# Shaping a minibinder for a fish cystatin domain

A lone tryptophan stands out in the site considered here, a patch of strands with a neighbouring helix on a cystatin domain-containing protein from ray-finned fish (Actinopteri). The partner is a 66-residue minibinder. All structures and binding effects below are computed, not observed in experiments.

Target: MLLLFSGLCLCSIVSCQRYTSVPGSPYNISTDNKGVLKAVLHGAYSFNNQTNDAFLFKPSAIEKAERQLVKGFKYILEVDLSRTVCLKKRHKEADLANCKFQPDGLLQQTFHCDFEVWTMPWLRFMKTTYFVCSPSD

Starting binder: EEEIEEKNAIVVIDRRGKEQRFPAFVKIKRKGDSVFIEAVDEKGRTWYLYRNKDSTSSDTFTLEPQ

The predicted pose of the binder on its target:
Amino acid sequence: MLLLFSGLCLCSIVSCQRYTSVPGSPYNISTDNKGVLKAVLHGAYSFNNQTNDAFLFKPSAIEKAERQLVKGFKYILEVDLSRTVCLKKRHKEADLANCKFQPDGLLQQTFHCDFEVWTMPWLRFMKTTYFVCSPSD
Amino acid sequence: EEEIEEKNAIVVIDRRGKEQRFPAFVKIKRKGDSVFIEAVDEKGRTWYLYRNKDSTSSDTFTLEPQ
């Protein structure tokens, strides 16, 4: 029957499009997610490795996180980074969790950062591909 | 490591089309497929910009003569 064929073809096409996620569309994810936390930390390492500040910066807030399916996952993150009391010359990035934030004063600085972090966990691969960090104080 | 002369502006255009301009006092480091920029806005505040070829951000970093 021609009407059944036309309706079935249209419904099948529409149903297929409706039931398949749009590949590569970002979606919100909890800022407490372990993959998010790992990506945020990797972004902070990349920031510290690129910048020439005397002190290490550490995540002070995770404002928003999105994840996108690519070859692996892309995390799209809004993160505050705040200066710590730890000198870069005396500390490794693994020490960052133990670094206390600078007290309120002349050395206190926070940046609001947008990060992209790409990961393929099955390859143990993680790469910061983008950041823009603006002064927030 | 490459240093760009301060006669150029850096323009960042976000996904909404909003433009942020950084005056000619800019340091730029290029390494392979990545660029890092220490930029100073019109209020004298420092921003840090980074991008490599694997980024899918719609933001663009351009150098414009002034």
């Amino acid at each position: 029957m021609l009407l059944l064929f036309s309706g079935l073809c249209l419904c099948s096409i529409v149903s297929c499009q409706r039931y398949t996620s749009v590949p590569g569309s970002p979606y919100n994810i909890s800022t407490d997610n372990k993959g998010v936390l790992k990506a945020v930390l990797h972004g902070a390492y990349s920031f510290n490795n690129q910048t020439n500040d005397a002190f290490l910066f550490k995540p002070s807030a995770i404002e928003k996180a999105e994840r996108q399916l690519v070859k692996g996952f892309k995390y799209i993150l809004e993160v505050d980074l705040s200066r710590t009391v730890c000198l870069k010359k005396r500390h490794k990035e693994a020490d960052l969790a133990n670094c206390k934030f600078q007290p309120d004063g002349l050395l206190q600085q926070t940046f609001h950062c947008d990060f992209e972090v790409w990961t393929m966990p099955w390859l143990r691969f993680m790469k910061t591909t983008y950041f823009v960090c603006s002064p927030s104080d | 490591e490459e240093e760009i002369e301060e006669k150029n502006a850096i323009v960042v255009i976000d996904r909404r089309g909003k433009e942020q301009r950084f005056p000619a006092f800019v340091k730029i480091k290029r390494k392979g497929d990545s660029v890092f920029i220490e930029a100073v806005d019109e209020k004298g505040r420092t921003w840090y910009l980074y991008r490599n070829k694997d980024s899918t951000s719609s933001d663009t970093f351009t150098l414009e003569p002034q």

In the starting model, the binder's fourth strand pairs with the target's strand from T129 to C133, and the following binder loop reaches the tryptophan, W118. Every substitution is made in the binder, on the best design so far.

## 1. Y48L and Y50L

Assume Y48L and Y50L are introduced. Is binding predicted to drop? Yes, sharply, and no reliable pose emerges. Both tyrosines sit on the pairing strand: Y48 lies against target F47, T51 and F111, and Y50 against target Q50 and T129 through F131. Two smaller leucines may leave too much surface uncovered.

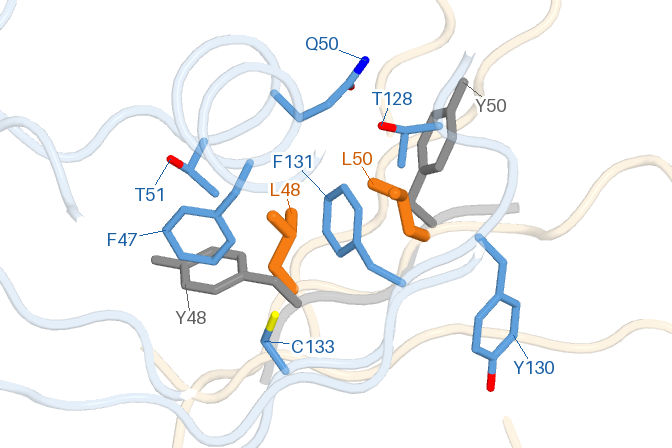
Y48L and Y50L on the earlier pose, with old side chains gray, new ones orange and target residues, including F47 and F131, blue. The close-ups each come from a single predicted structure, whose polar contacts are dashed; a bond that most other predictions lack is treated as absent in the text.

## 2. F36I and Y48E

Is a candidate with F36I and Y48E likely to gain or lose affinity? It is predicted to lose a great deal, with no convincing placement. F36, on the third strand, normally covers target Q50, T51 and F131. Isoleucine shrinks that cover, while glutamate brings charge to Y48's largely nonpolar niche; either could be costly.

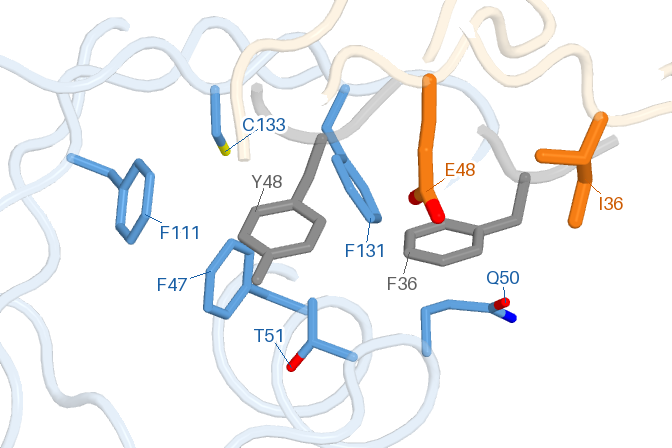
F36I and Y48E on the earlier pose, near target F47, T51 and F111.

## 3. Y50Q and T56K

A colleague expects Y50Q with T56K to bind more poorly. Do the predictions agree? They do. The glutamine keeps the backbone pairing with target F131 but covers less than tyrosine. In the loop, lysine gives up T56's hydrogen bonds to target K74 and E116, perhaps repelled by K74. Binder D54 also leaves target W118 and K127.

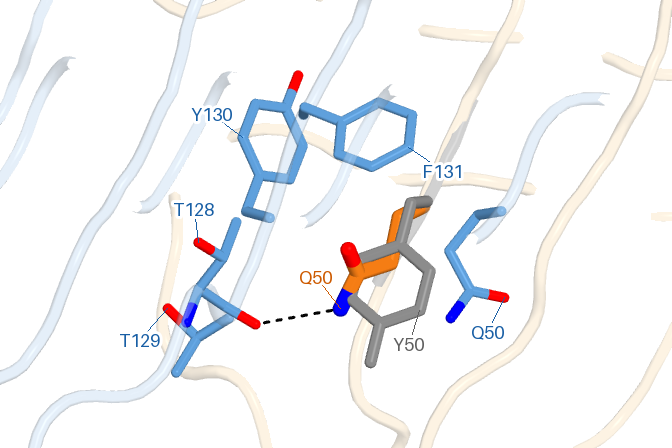
Y50Q beside target Q50, T128 and F131.

## 4. L49V and Y50I

Consider L49V with Y50I. Do they raise, lower or preserve predicted binding? They lower it greatly, and the pose shifts. Valine still meets target V132, but isoleucine lacks the tyrosine's contact with target T129, and binder W47 leaves V132. These branched side chains suit strands in general, yet may fit this surface poorly.

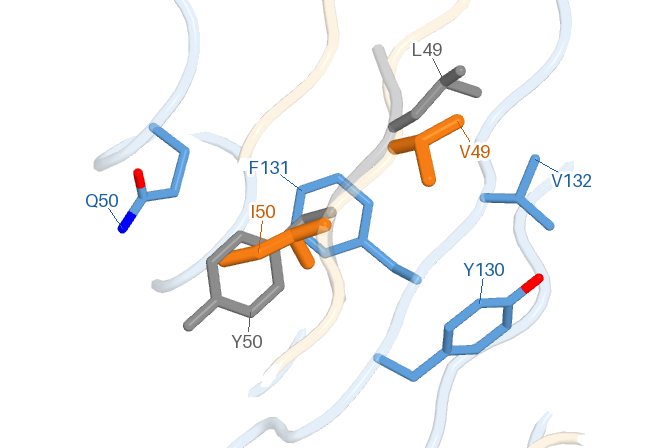
L49V and Y50I, with the old binder on the new pose, near target Y130, F131 and V132.

## 5. Y48W and N52D

Should Y48W with N52D count as a predicted gain? No, as a large loss, without a dependable pose. Tryptophan may be too bulky for Y48's niche. Binder N52, on the same strand, hydrogen-bonds to the backbone of target T128, and aspartate lacks its hydrogen-donating amide.

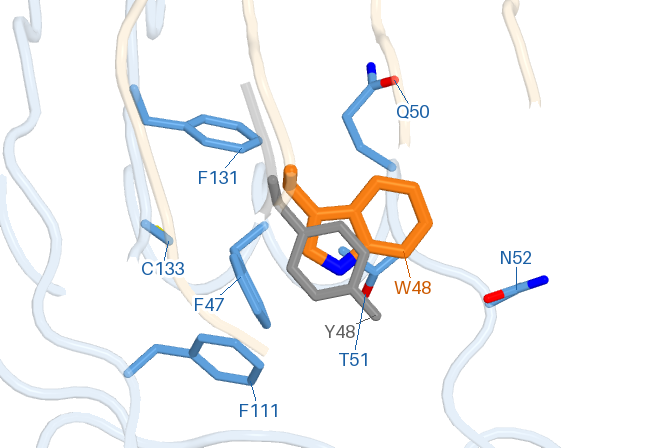
Y48W on the earlier pose, near target F47, T51 and F111.

## 6. D33A and D54A

Suppose both D33A and D54A are made. Is binding expected to fall? Yes, steeply, with no settled pose. Binder D54 rests on target W118 and forms a salt bridge with K127, which alanine cannot do. Binder D33, in another loop, has no lasting target contact, though it could matter to the fold.

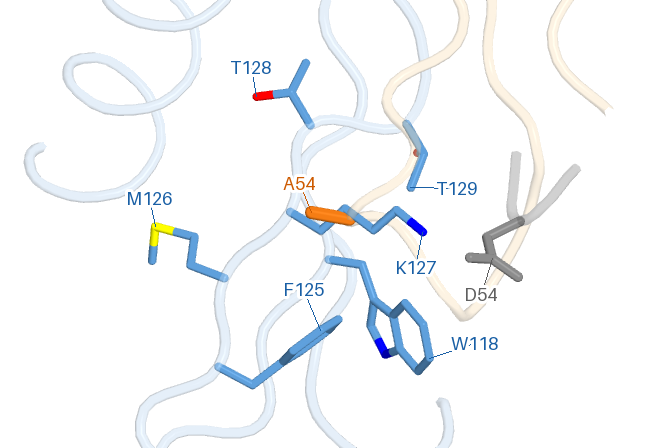
D54A on the earlier pose, near target W118 and K127.

## 7. D33S and R45Q

Would D33S with R45Q gain or lose affinity? The prediction is a heavy loss and an uncertain placement. R45, on the pairing strand, leans on target P135, and glutamine is shorter and uncharged. That modest contact does not readily explain so large an effect.

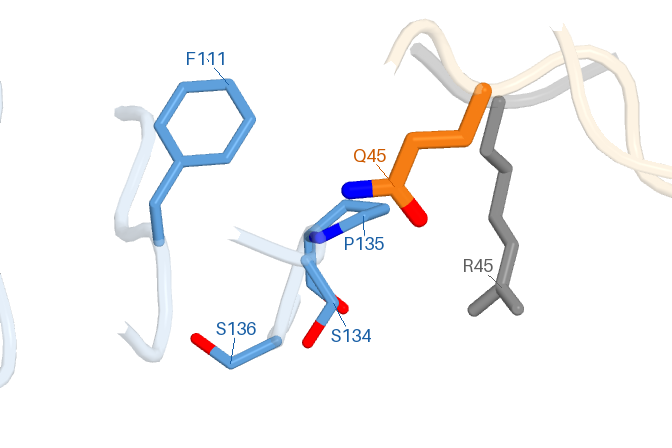
R45Q on the earlier pose, near target S134 and P135.

## 8. Y48W and S57N

Is it fair to expect weaker binding from Y48W with S57N? Yes, the predicted binding is far weaker, with no trustworthy pose. Tryptophan may again crowd position 48. Binder S57 tucks against target Y130 while its backbone bonds to E116, so asparagine could crowd the loop too.

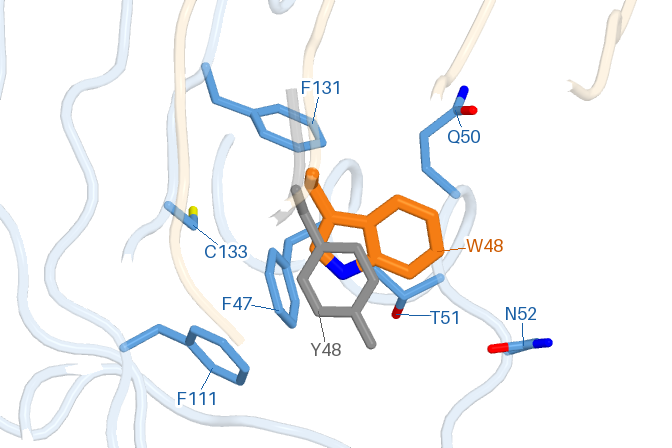
Y48W on the earlier pose, near target F47, F111 and F131.

## 9. D33S and F36R

What do D33S and F36R do to predicted binding? They reduce it severely, leaving the pose unresolved. Arginine puts a long, charged chain where a ring meets target T51 and F131. That is a plausible cause, but all three candidates lacking binder D33 fare badly, so its loss may contribute.

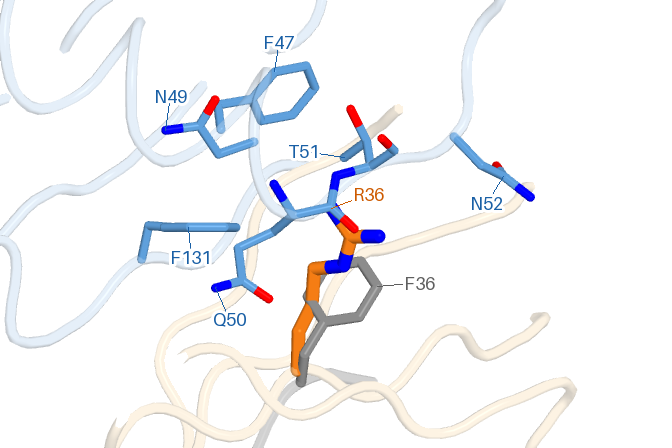
F36R on the earlier pose, near target Q50, T51 and F131.

## 10. Y50F and T56S

Is Y50F with T56S a predicted improvement? No, it comes out about level and is not kept. Phenylalanine retains the tyrosine's contacts, and serine retains the hydrogen bonds to target K74 and E116. The hydroxyl at 50 and the methyl at 56 both appear dispensable.

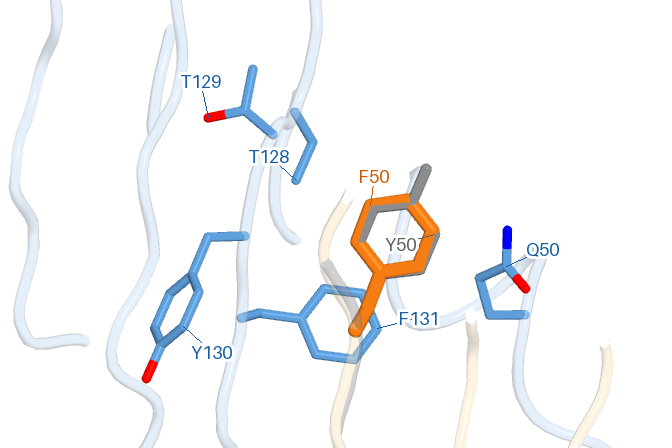
Y50F beside target Q50, T129, Y130 and F131.

## 11. R15M and D59N

Assume R15M and D59N are introduced. Is binding predicted to drop? No, it is predicted to rise, and both are carried forward. On the first strand, methionine grazes target D114, where arginine had no stable contact. In the loop, asparagine keeps the aspartate's hydrogen bond and packing with target Y130.

Elsewhere, binder R45 gains a salt bridge with target D137 and binder T56 a side-chain hydrogen bond to target E116, while binder W47 leaves target V132. The benefit may be indirect, and neither substitution can claim it alone.

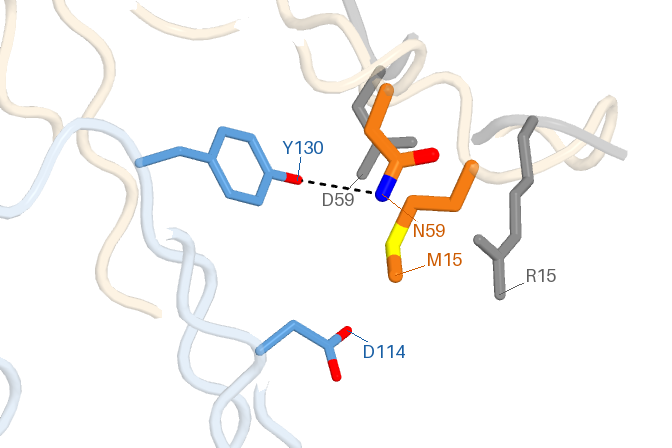
R15M and D59N with target D114 and Y130.

## 12. R45D and Y48R

Are R45D and Y48R likely to add or cost affinity? They are predicted to cost a lot, and no clear pose forms. Aspartate at 45 would turn the attraction to target D137 into repulsion, while arginine at 48 brings charge toward target F47 and F111.

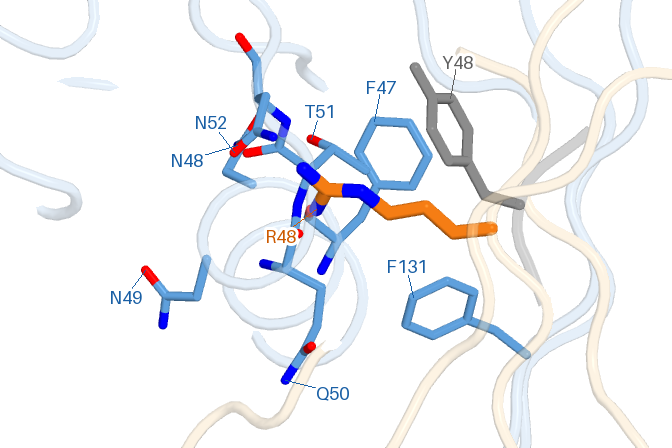
Y48R on the earlier pose, near target F47, T51 and F131.

## 13. T56R and S57D

A colleague suspects that T56R with S57D weakens binding. Does the model agree? Yes, it predicts a large decline and cannot place the binder reliably. Arginine replaces a small hydroxyl-bearing residue beside the target's positive K74, and aspartate approaches its negative E116. Both could meet repulsion.

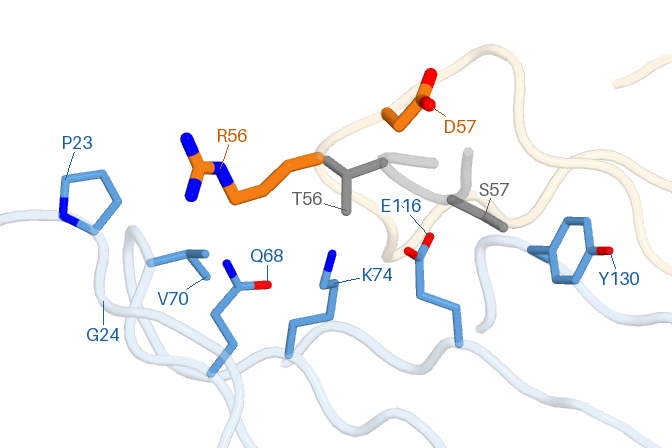
T56R and S57D on the earlier pose, near target K74, E116 and Y130.

## 14. R51K and S57D

Consider R51K with S57D. Is predicted binding raised, lowered or preserved? It is much lower, again without a credible pose. Lysine keeps the charge of R51, on the pairing strand, but lacks its flat end for packing on target Y130. The recurrence of S57D casts suspicion on acid near target E116, without isolating it.

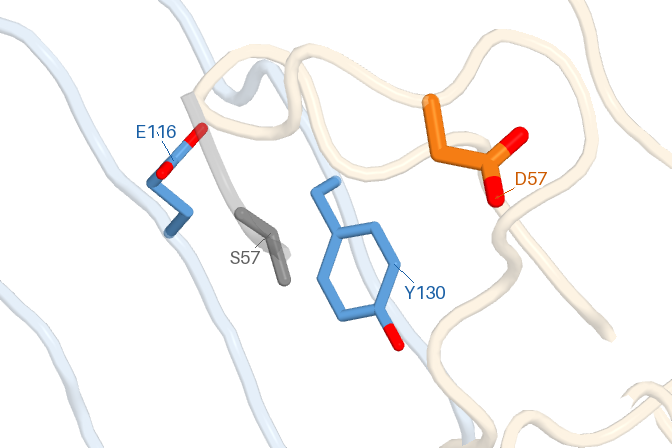
S57D on the earlier pose, near target E116 and Y130.

## 15. K27Y and Y50Q

Should K27Y with Y50Q be called a predicted gain? No, the computed loss is large and the placement doubtful. K27, on the second strand, only brushes target N52, so its contacts explain little. Glutamine at binder position 50 again puts a polar group against target Y130 and F131, probably a poor match.

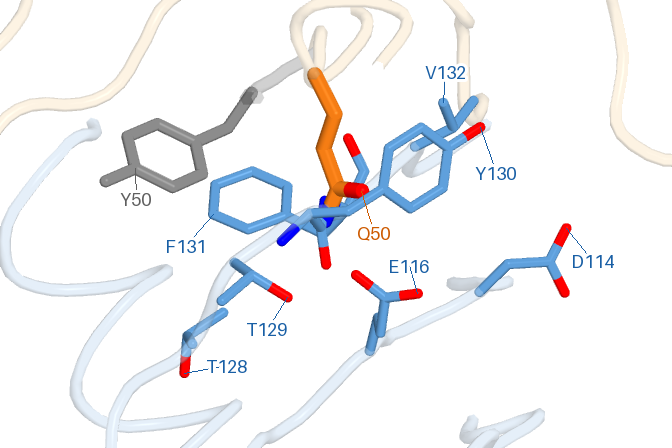
Y50Q on the earlier pose, near target T129, Y130 and F131.

## 16. R45F and N52V

Suppose R45F and N52V are made. Is binding expected to fall? Yes, it is. Phenylalanine keeps the contact with target P135 but cannot form the D137 salt bridge. Valine preserves the backbone pairing with target T129 and touches K127, yet binder D54 loses its salt bridge to K127, and binder S55 its hydrogen bond to target E116. The extra packing apparently fails to compensate.

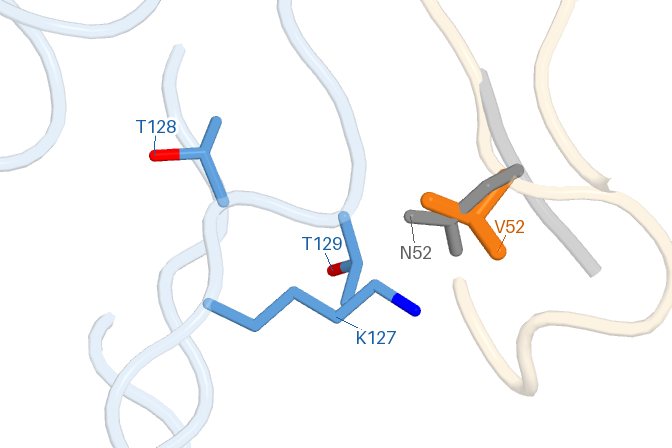
N52V beside target K127, T128 and T129.

## 17. Y50V and D54M

Would Y50V with D54M gain or lose affinity? It is predicted to lose substantially, with no firm pose. Valine may be too short to cover the surface beneath binder Y50, and methionine cannot reproduce D54's charge pairing with target K127.

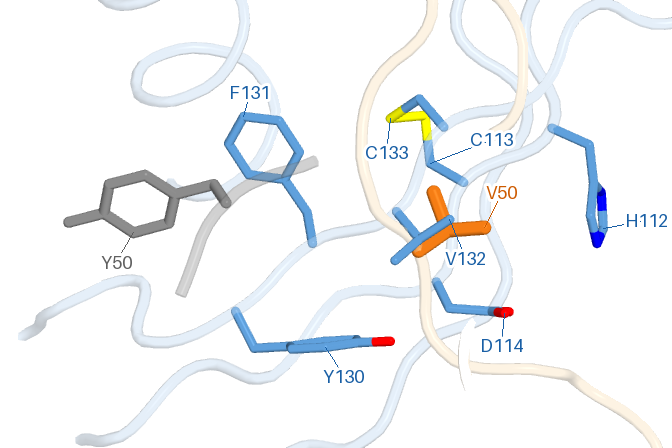
Y50V on the earlier pose, near target Y130, F131 and V132.

## 18. L49N and N52T

Is a colleague justified in expecting poorer binding from L49N with N52T? Yes, the prediction is far poorer, and the binder moves. Asparagine trades L49's packing on target V132 for contact with F131, including a hydrogen bond to its backbone. Threonine loses the pairing with target T129, and binder F36 loses its contacts. The strand appears to slip along its partner.

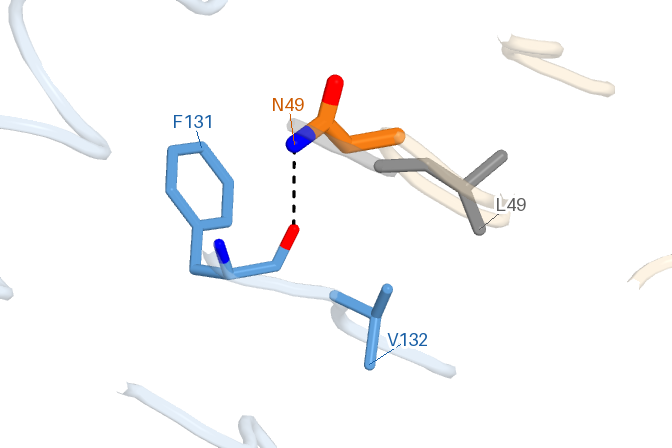
L49N near target F131 and V132.

## 19. F36H and Y50L

Consider F36H with Y50L. Do they raise, lower or preserve predicted binding? They raise it, and both are kept. Histidine gives up phenylalanine's packing on target T51 and F131 but hydrogen-bonds to target Q50. Leucine no longer touches that glutamine, yet still covers target T129 through F131 and keeps the backbone pairing. Binder I13 now reaches target V132, and binder M15 reaches target H112 and C113.

The gain belongs to the pair, but it shows that position 50 can do without a ring. This suggests that Y48L was the main liability in the first candidate.

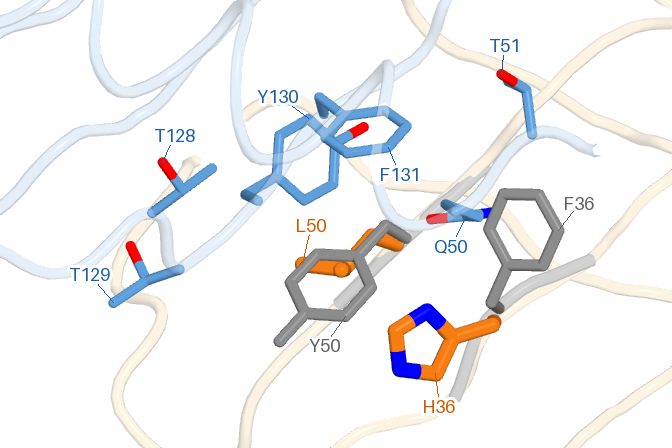
F36H and Y50L near target Q50, T51, T129 and F131.

## What this target wants

The last candidate is the best overall, carrying R15M, F36H, Y50L and D59N. Its modelled interface is confident, and its predicted binding is far better than that of the start.

Final binder: EEEIEEKNAIVVIDMRGKEQRFPAFVKIKRKGDSVHIEAVDEKGRTWYLLRNKDSTSSNTFTLEPQ

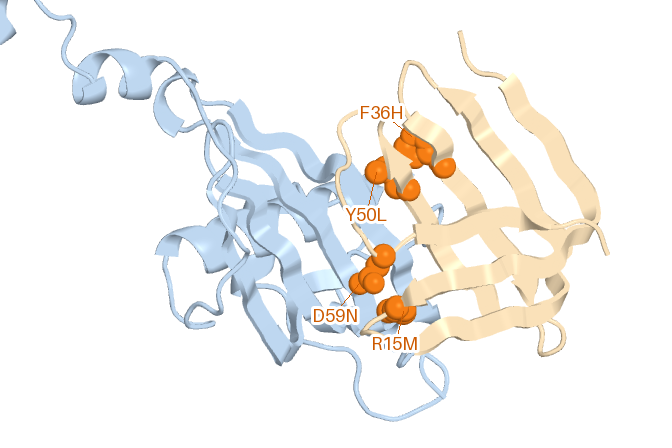
The final complex, with the target pale blue, the binder pale orange and substituted side chains as orange spheres.

The predictions favor a binder strand whose positions 48, 50 and 52 pair with the backbone of target C133, F131 and T129. They favor tyrosine at 48, leucine at 49, leucine or an aromatic ring at 50, and asparagine at 52. Beside that strand, binder H36 bonds to target Q50, and binder R45 and W47 rest on target P135. On the first strand, nonpolar I13 and M15 cover target V132, while the adjacent binder R16 pairs with the target's acidic E78, D80 and D114.

In the binder's loop, they favor aspartate at 54 against target W118 and K127, and small hydroxyl-bearing residues at 55 to 57 around target K74 and E116. They disfavor replacing Y48, putting glutamine, valine or isoleucine at 50, placing long positive side chains at 56 or acid at 57, and removing D33, D54 or R45. Because every candidate carries two substitutions, these preferences for individual positions remain inferences.